The target is leptin from Cypriniformes.

Target sequence: MYFPALLYPCILGMLSLVHGIPVHPDRLKNMVKLQADTIILRIKDHNEKLKLYPKLLIGDPELYPEVPADRHIQGLGSIMDTLTIFQKVLQRLPKGHVSQIRSDLSTLLGYLKERTTSMHCILKEPANGRSLDAFLEENATHHITLGYLALDRLKQFMQKLIVNLDQLKSC

Starting nanobody, numbered sequentially along the chain: EVQLVESGGGLVQTGDSLRLSCAASGSTRPFNIMAWFRQAPGKQRELVARVDSSLDTDYADFAKVRFTISRDTAKQTVYLQMSSLRPEDTAVYYCAVFRGIPEYWGQGTQVTVSS

Co-folded model of the target and the binder:
Amino acid sequence: MYFPALLYPCILGMLSLVHGIPVHPDRLKNMVKLQADTIILRIKDHNEKLKLYPKLLIGDPELYPEVPADRHIQGLGSIMDTLTIFQKVLQRLPKGHVSQIRSDLSTLLGYLKERTTSMHCILKEPANGRSLDAFLEENATHHITLGYLALDRLKQFMQKLIVNLDQLKSC
Amino acid sequence: EVQLVESGGGLVQTGDSLRLSCAASGSTRPFNIMAWFRQAPGKQRELVARVDSSLDTDYADFAKVRFTISRDTAKQTVYLQMSSLRPEDTAVYYCAVFRGIPEYWGQGTQVTVSS
């Protein structure tokens, strides 16, 4: 049985992106919040079953700095830079392991990219990811722990994004 | 290379106890986490219990009452004491050790609980 009202804001946002019509800032905030909440819930479901590193990884942002922790949010560019790193990490995990979360993140990045285009943002190219590439090459076979770390830090960033939605108004 | 050798599995009856052991070799540094996972046929691998270098433990809900994890830091060995075994505990039990992101797995030991 469908609940069409739960899909309505996402469908309208996707239609606006396809037709090139700018999404109103208030509607963008709602779309981003809904997507972030969805990502948070899916990460909680995934990670609660593992209970592997609650004390070790959550509390030390200096451990494994290649995966973002405690990043500041200052406009769309900073948000997109951080989410792009997470997307790259998740792409190295087995495709079926986190596939829905990876898809949700891609959708969120799509919203933000359309916003930067409509606002004519001039964004710096992200710093060269050579350090991240080397880290992933060294650690890609550690699927459980790399996945757990990346998802836990992504959840924390989503929680920060939800309380900083005013930052979607600026580049 | 880090190598893990599990032992203590086997065929037992409902209500029996088993103690699993897993010795780690190939590293002199302690592991941050030593853990037991299990995988029943057709099921996904799931955490049973883990213990850290400070001897703090955590358990899956199904294991909290009946299973006890412990480690011997000097021997780099982790144990799982399983009591009041039930047929639904039938699985391959895997030892795993973690040093931050690096993770290492044993080959697994079969535990079969008959009714």

All structures and binding changes described here are computational predictions, not experimental observations.

The first variant combined p.Gly100Ser and p.Ile101Val in CDR3, and the modelled interaction got much weaker. Ile101 had packed against leptin's Tyr64, Phe135, Asn139, His142 and Leu149, while Gly100 only grazed the target. The variant could not be placed reliably. Valine may fill that partly hydrophobic site less well, though serine could also have constrained the loop.

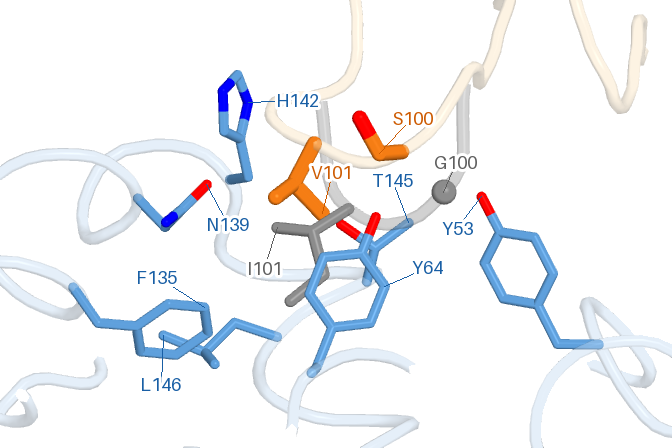
The p.Gly100Ser and p.Ile101Val changes overlaid on the starting pose near leptin's Tyr64, Phe135 and His142, with old side chains gray, new ones orange and target residues blue. Here and below, any dashes link polar atoms that lie close in one sampled model; the text follows the consensus of the predictions, so the two can differ.

Pairing p.Ile101Thr with p.Glu103Arg, also in CDR3, was predicted to weaken binding greatly. Glu103 had hydrogen-bonded to the backbone of leptin's Ile144 and Thr145, and to the Thr145 side chain. No dependable pose emerged. Arginine cannot accept hydrogen bonds as a carboxylate does, and threonine is more polar than isoleucine, so either could have been responsible.

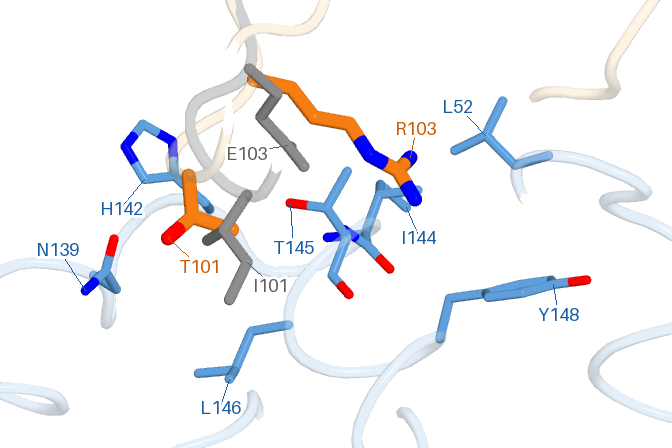
The p.Ile101Thr and p.Glu103Arg changes overlaid on the starting pose near leptin's His142, Ile144 and Thr145.

With p.Phe98His and p.Arg99Tyr in CDR3, the modelled interaction became far weaker. Phe98 had rested on leptin's Thr145, whereas Arg99 had no lasting contact. The new pose was uncertain. A more polar ring at 98 may have packed poorly, but its effect could not be separated from the tyrosine's.

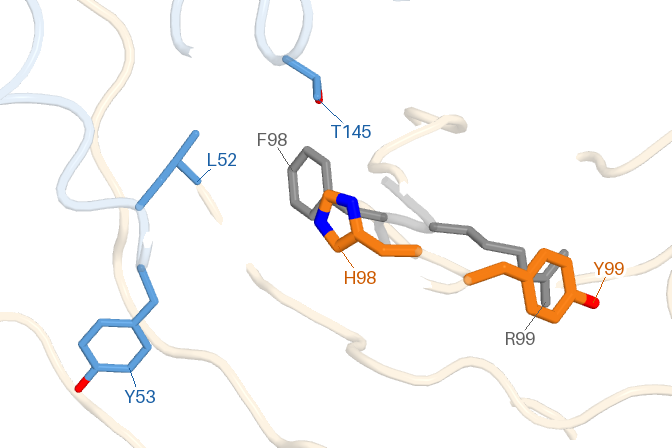
The p.Phe98His and p.Arg99Tyr changes near leptin's Leu52, Tyr53 and Thr145.

In CDR1, p.Asn32Lys brought a large drop in predicted binding. Asn32 had only brushed leptin's Leu56, and the variant had no convincing placement. So light a contact did not explain the result.

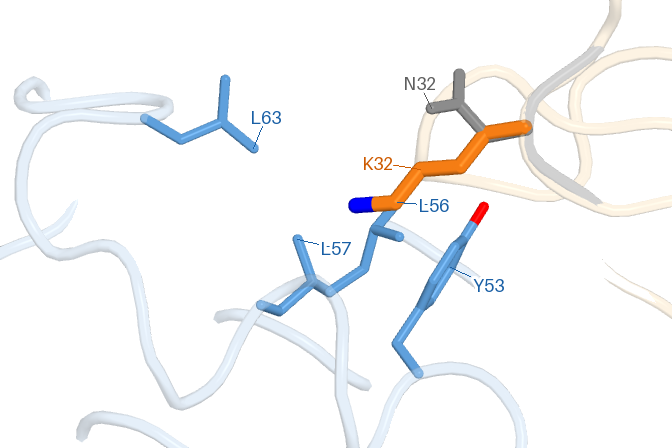
The p.Asn32Lys change overlaid on the starting pose near leptin's Leu56 and Leu57.

The next variant joined p.Asp58Glu in CDR2 to p.Gly100Asp in CDR3, and the modelled interaction got weaker. Asp58 had lain at the edge of leptin's Lys51, and Gly100 at the edge of its Tyr64 and Thr145. With no trustworthy pose, the cause remained open, although replacing glycine restricts the shapes a loop can take.

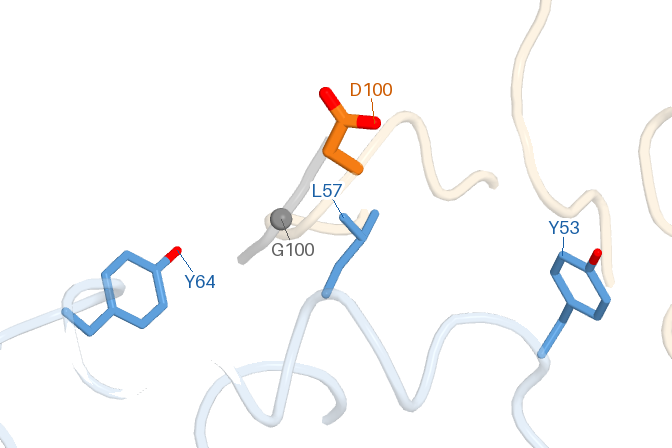
The p.Gly100Asp change near leptin's Tyr53, Leu57 and Tyr64.

On its own, p.Arg99Phe in CDR3 was predicted to strengthen binding, and this variant became the current lead. Neither side chain touched leptin consistently, and the binder's Ile101 even lost its packing against the target's Phe135. The contacts offered no explanation, so any benefit was presumably indirect, perhaps through loop shape or the removal of a charge.

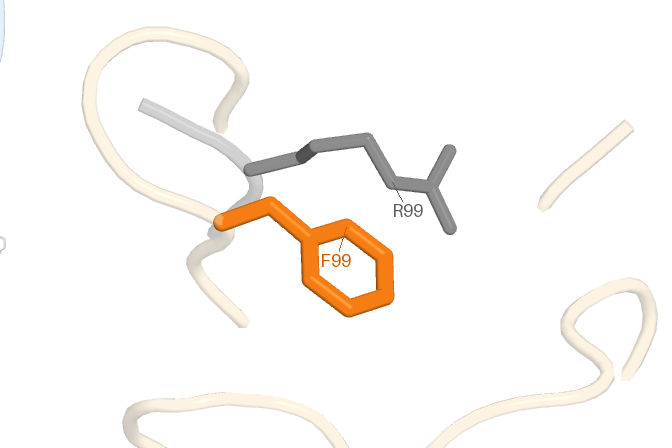
The p.Arg99Phe change, with no leptin residue close enough to be drawn.

Adding p.Ile33Trp in CDR1 to the current lead made the modelled interaction much weaker. Ile33 had nestled against leptin's Leu52, Lys55 and Leu56. Tryptophan gave no reliable pose, plausibly because its broad double ring was too bulky for that space.

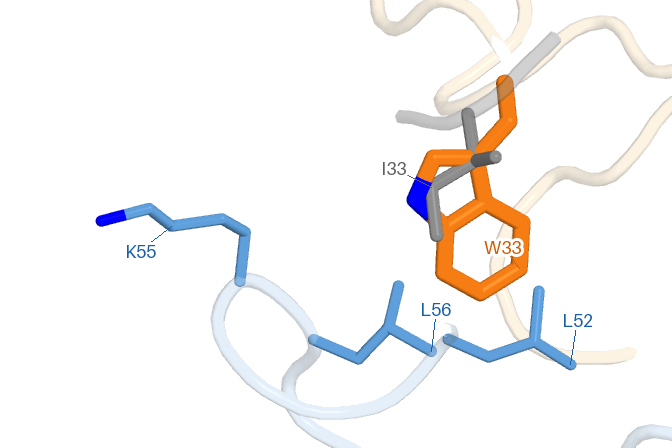
The p.Ile33Trp change near leptin's Leu52, Lys55 and Leu56.

Predicted binding fell sharply with p.Asp52Trp in CDR2. The aspartate had both packed against leptin's Lys55 and formed a salt bridge with it, and the variant's placement was uncertain. A large neutral ring cannot provide that charge pairing, and it may also have crowded the lysine.

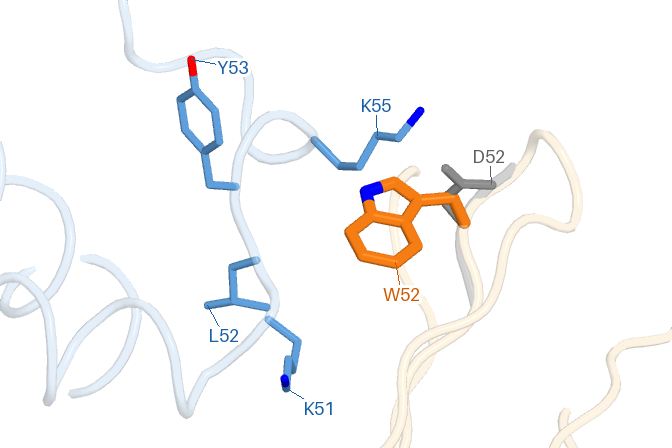
The p.Asp52Trp change overlaid on the current lead's pose near leptin's Lys51 and Lys55.

The single CDR3 change p.Glu103Leu was predicted to weaken binding substantially. In the current lead, Glu103 hydrogen-bonded to the backbone of leptin's His143, Ile144 and Thr145 and to the Thr145 hydroxyl. No firm pose was found with leucine, which is similar in size but has no polar tip. This suggested that the hydrogen bonds mattered more than simply filling the space.

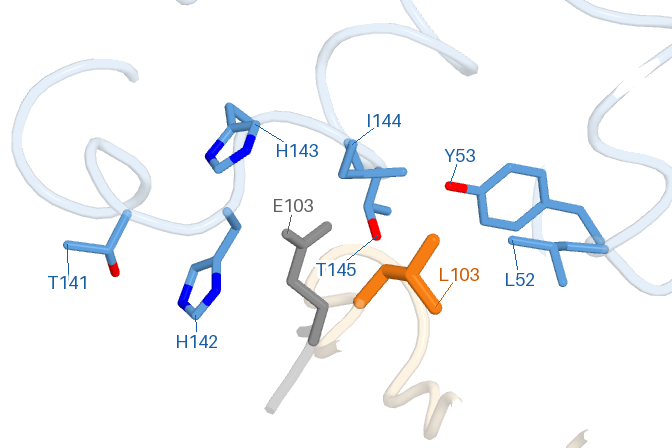
The p.Glu103Leu change near leptin's His142, His143, Ile144 and Thr145.

When p.Ile101Ser was made in CDR3, the modelled interaction got far weaker. Isoleucine had covered leptin's Tyr64, His142, Thr145 and Leu149, and the serine variant did not settle into a credible pose. Serine retains the backbone groups for hydrogen bonding, so the likelier cause was the loss of hydrophobic bulk.

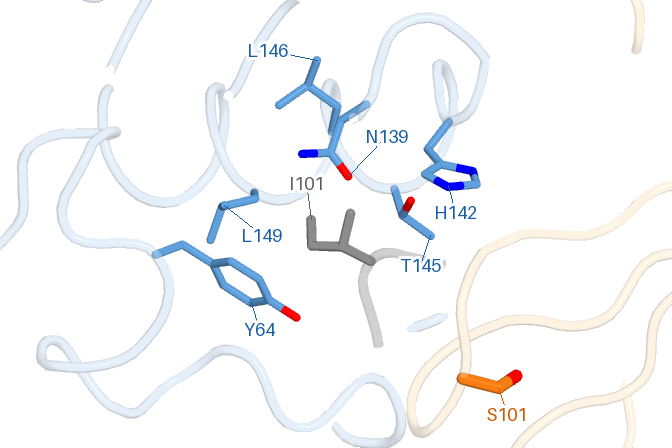
The p.Ile101Ser change overlaid on the current lead's pose near leptin's Tyr64, His142 and Leu149.

Tested alone on the current lead, p.Gly100Asp in CDR3 weakened predicted binding. Like glycine, aspartate only skimmed leptin's Leu56 and Thr145, adding a faint contact with its Leu57. The binder's framework Leu47 meanwhile lost its packing on the target's Leu50. A charge beside leucines, or a less flexible loop, may have shifted the fit.

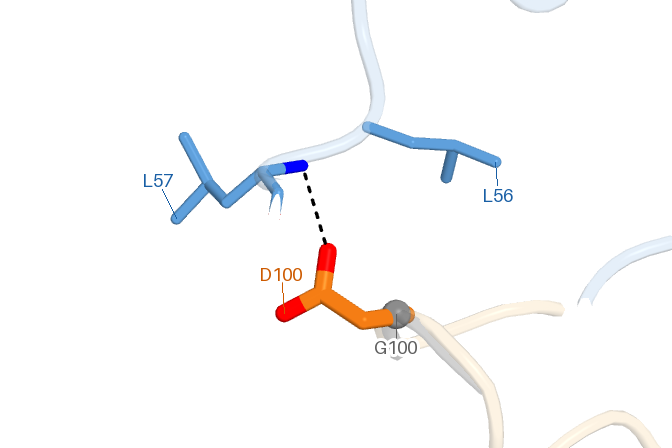
The p.Gly100Asp change near leptin's Leu56 and Leu57.

Two CDR3 changes, p.Ile101Tyr and p.Pro102Tyr, together left the modelled interaction much weaker. Tyr101 packed on leptin's Leu63 and Tyr64, giving up isoleucine's contacts with the target's His142, Thr145 and Leu149, and its backbone bonded to Tyr64 instead of Thr145. Tyr102 leaned on leptin's His142, but the binder's Phe98 came away from Thr145. The two rings seemed to have displaced the loop from the helix bearing Thr145.

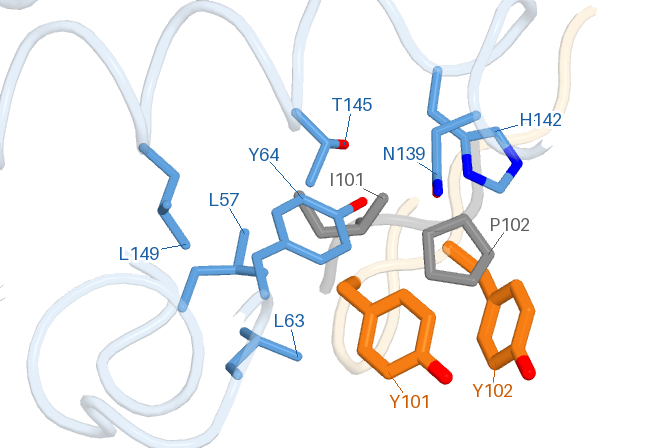
The p.Ile101Tyr and p.Pro102Tyr changes near leptin's Leu63, Tyr64, His142 and Thr145.

The modelled interaction got stronger with p.Pro102Lys in CDR3, which joined p.Arg99Phe in the current lead. Proline had scarcely reached leptin's Tyr64 and His142, whereas lysine packed against His142. The binder's Ile101 traded the target's His142 and Leu149 for Phe135 and Leu146, and its Arg50 gained packing on leptin's Lys55. Lysine's reach and freer backbone may have let the loop reseat, and its charge may have suited the target's nearby Glu138.

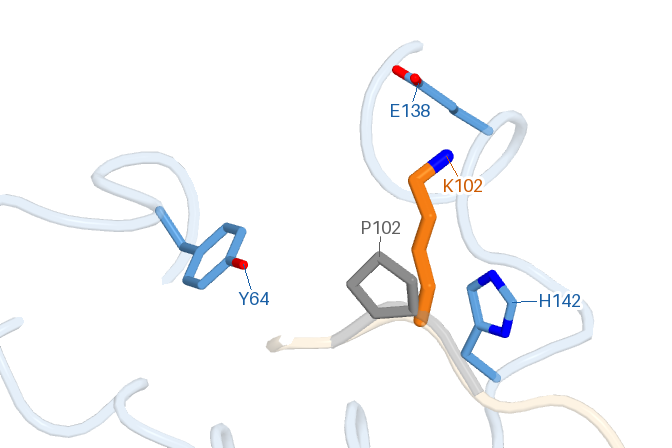
The p.Pro102Lys change near leptin's Tyr64, Glu138 and His142.

Combining p.Phe98Ile and p.Ile101Gly in CDR3 caused a steep decline in predicted binding. Phe98 had packed on leptin's Leu56, Ile144 and Thr145, and Ile101 on its Tyr64, Phe135, Thr145 and Leu146. The variant had no well-defined pose. Both changes removed nonpolar surface, and the result was consistent with what serine alone had done at 101.

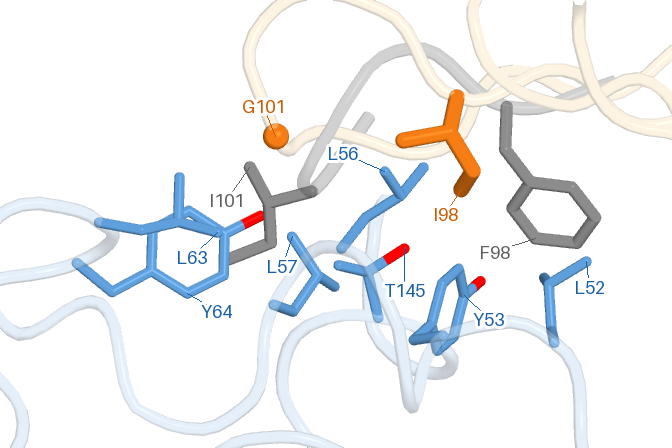
The p.Phe98Ile and p.Ile101Gly changes near leptin's Leu56, Tyr64 and Thr145.

Together, p.Ile33Thr in CDR1 and p.Arg50Leu in CDR2 were predicted to strengthen binding, and both entered the current lead. Thr33 exchanged isoleucine's packing for a hydrogen bond to the backbone of leptin's Lys55. The binder's Leu50 lacked arginine's bond to the backbone of the target's Lys51, but packed on its Leu52 as well as Lys55. Framework Phe37 gained contact with leptin's Ile144, while the binder's Gln44 lost a hydrogen bond to the target's Gly96 and its Asp56 lost a salt bridge to Lys55. Removing a positive charge beside leptin's lysines may have helped, although neither change was tested alone.

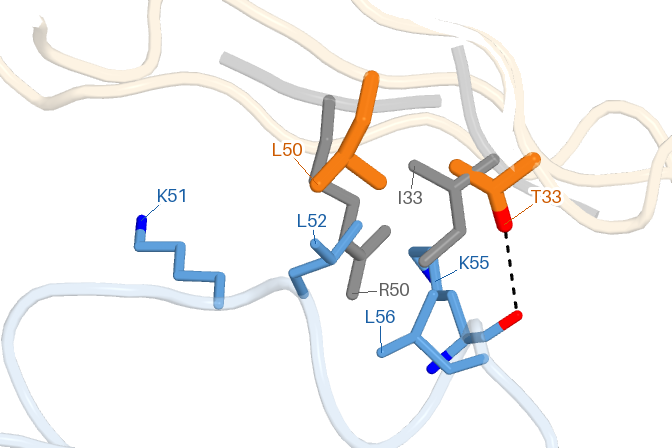
The p.Ile33Thr and p.Arg50Leu changes near leptin's Lys51, Leu52, Lys55 and Leu56.

A variant carrying p.Asn32Tyr in CDR1 and p.Asp58His in CDR2 had a weaker modelled interaction. Position 32 swapped faint contacts with leptin's Lys55, Leu56 and Leu57 for an equally faint one with Ile58. His58 packed on the target's Tyr53, whereas aspartate had sat loosely by its Lys51 and Lys55. Losing a negative charge near those lysines may have outweighed the new packing, but the tyrosine could also have contributed.

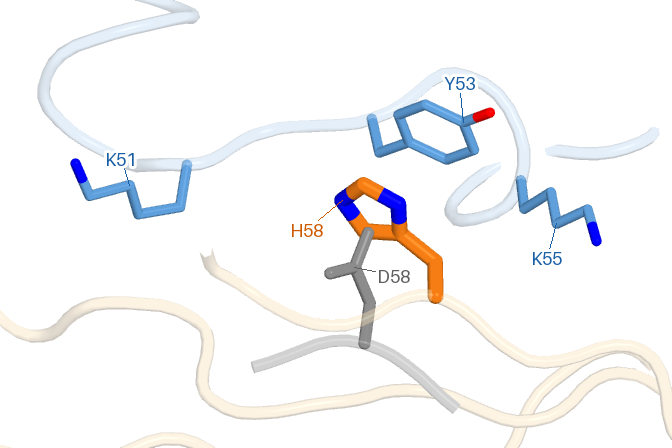
The p.Asp58His change near leptin's Lys51, Tyr53 and Lys55.

The best design overall carried p.Ile33Thr, p.Arg50Leu, p.Arg99Phe and p.Pro102Lys. It was predicted to bind far more strongly than the starting nanobody, with moderate confidence in the modelled interface.

Final sequence: EVQLVESGGGLVQTGDSLRLSCAASGSTRPFNTMAWFRQAPGKQRELVALVDSSLDTDYADFAKVRFTISRDTAKQTVYLQMSSLRPEDTAVYYCAVFFGIKEYWGQGTQVTVSS

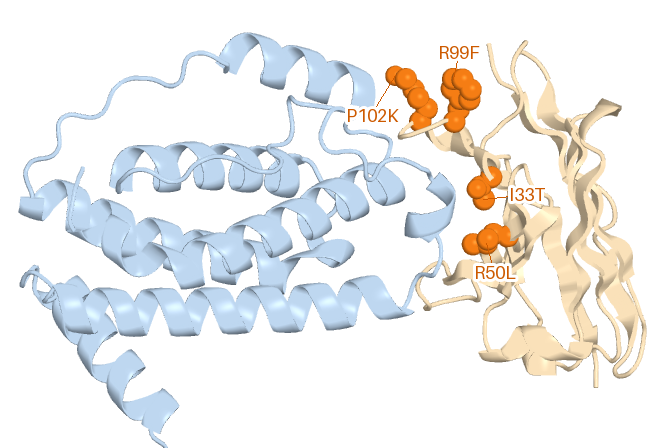
The whole final complex, with leptin pale blue, the nanobody pale orange and side chains that differ from the start shown as orange spheres.

For leptin's surface around Tyr64 and residues 138 to 146, the predictions favored a CDR3 with a medium-sized hydrophobic side chain at 101 and a hydrogen-bond acceptor at 103, as provided by Ile101 and Glu103. They also favored Lys102, which in the final model formed a salt bridge with the target's Glu138 and a hydrogen bond with its Asn139. The binder's Phe98 added packing on leptin's Leu52, Leu56 and Thr145, and framework Phe37 and Trp105 covered the target's Ile144. Phenylalanine was preferred to arginine at binder position 99, without a steady contact.

Around leptin's Lys51, Leu52 and Lys55, the predictions favored the binder's acidic Asp52, along with the pairing of a small polar Thr33 and a nonpolar Leu50. They argued against tryptophan at binder position 33 or 52, lysine at 32, aspartate in place of Gly100, a small polar residue at 101 and loss of the carboxylate at 103.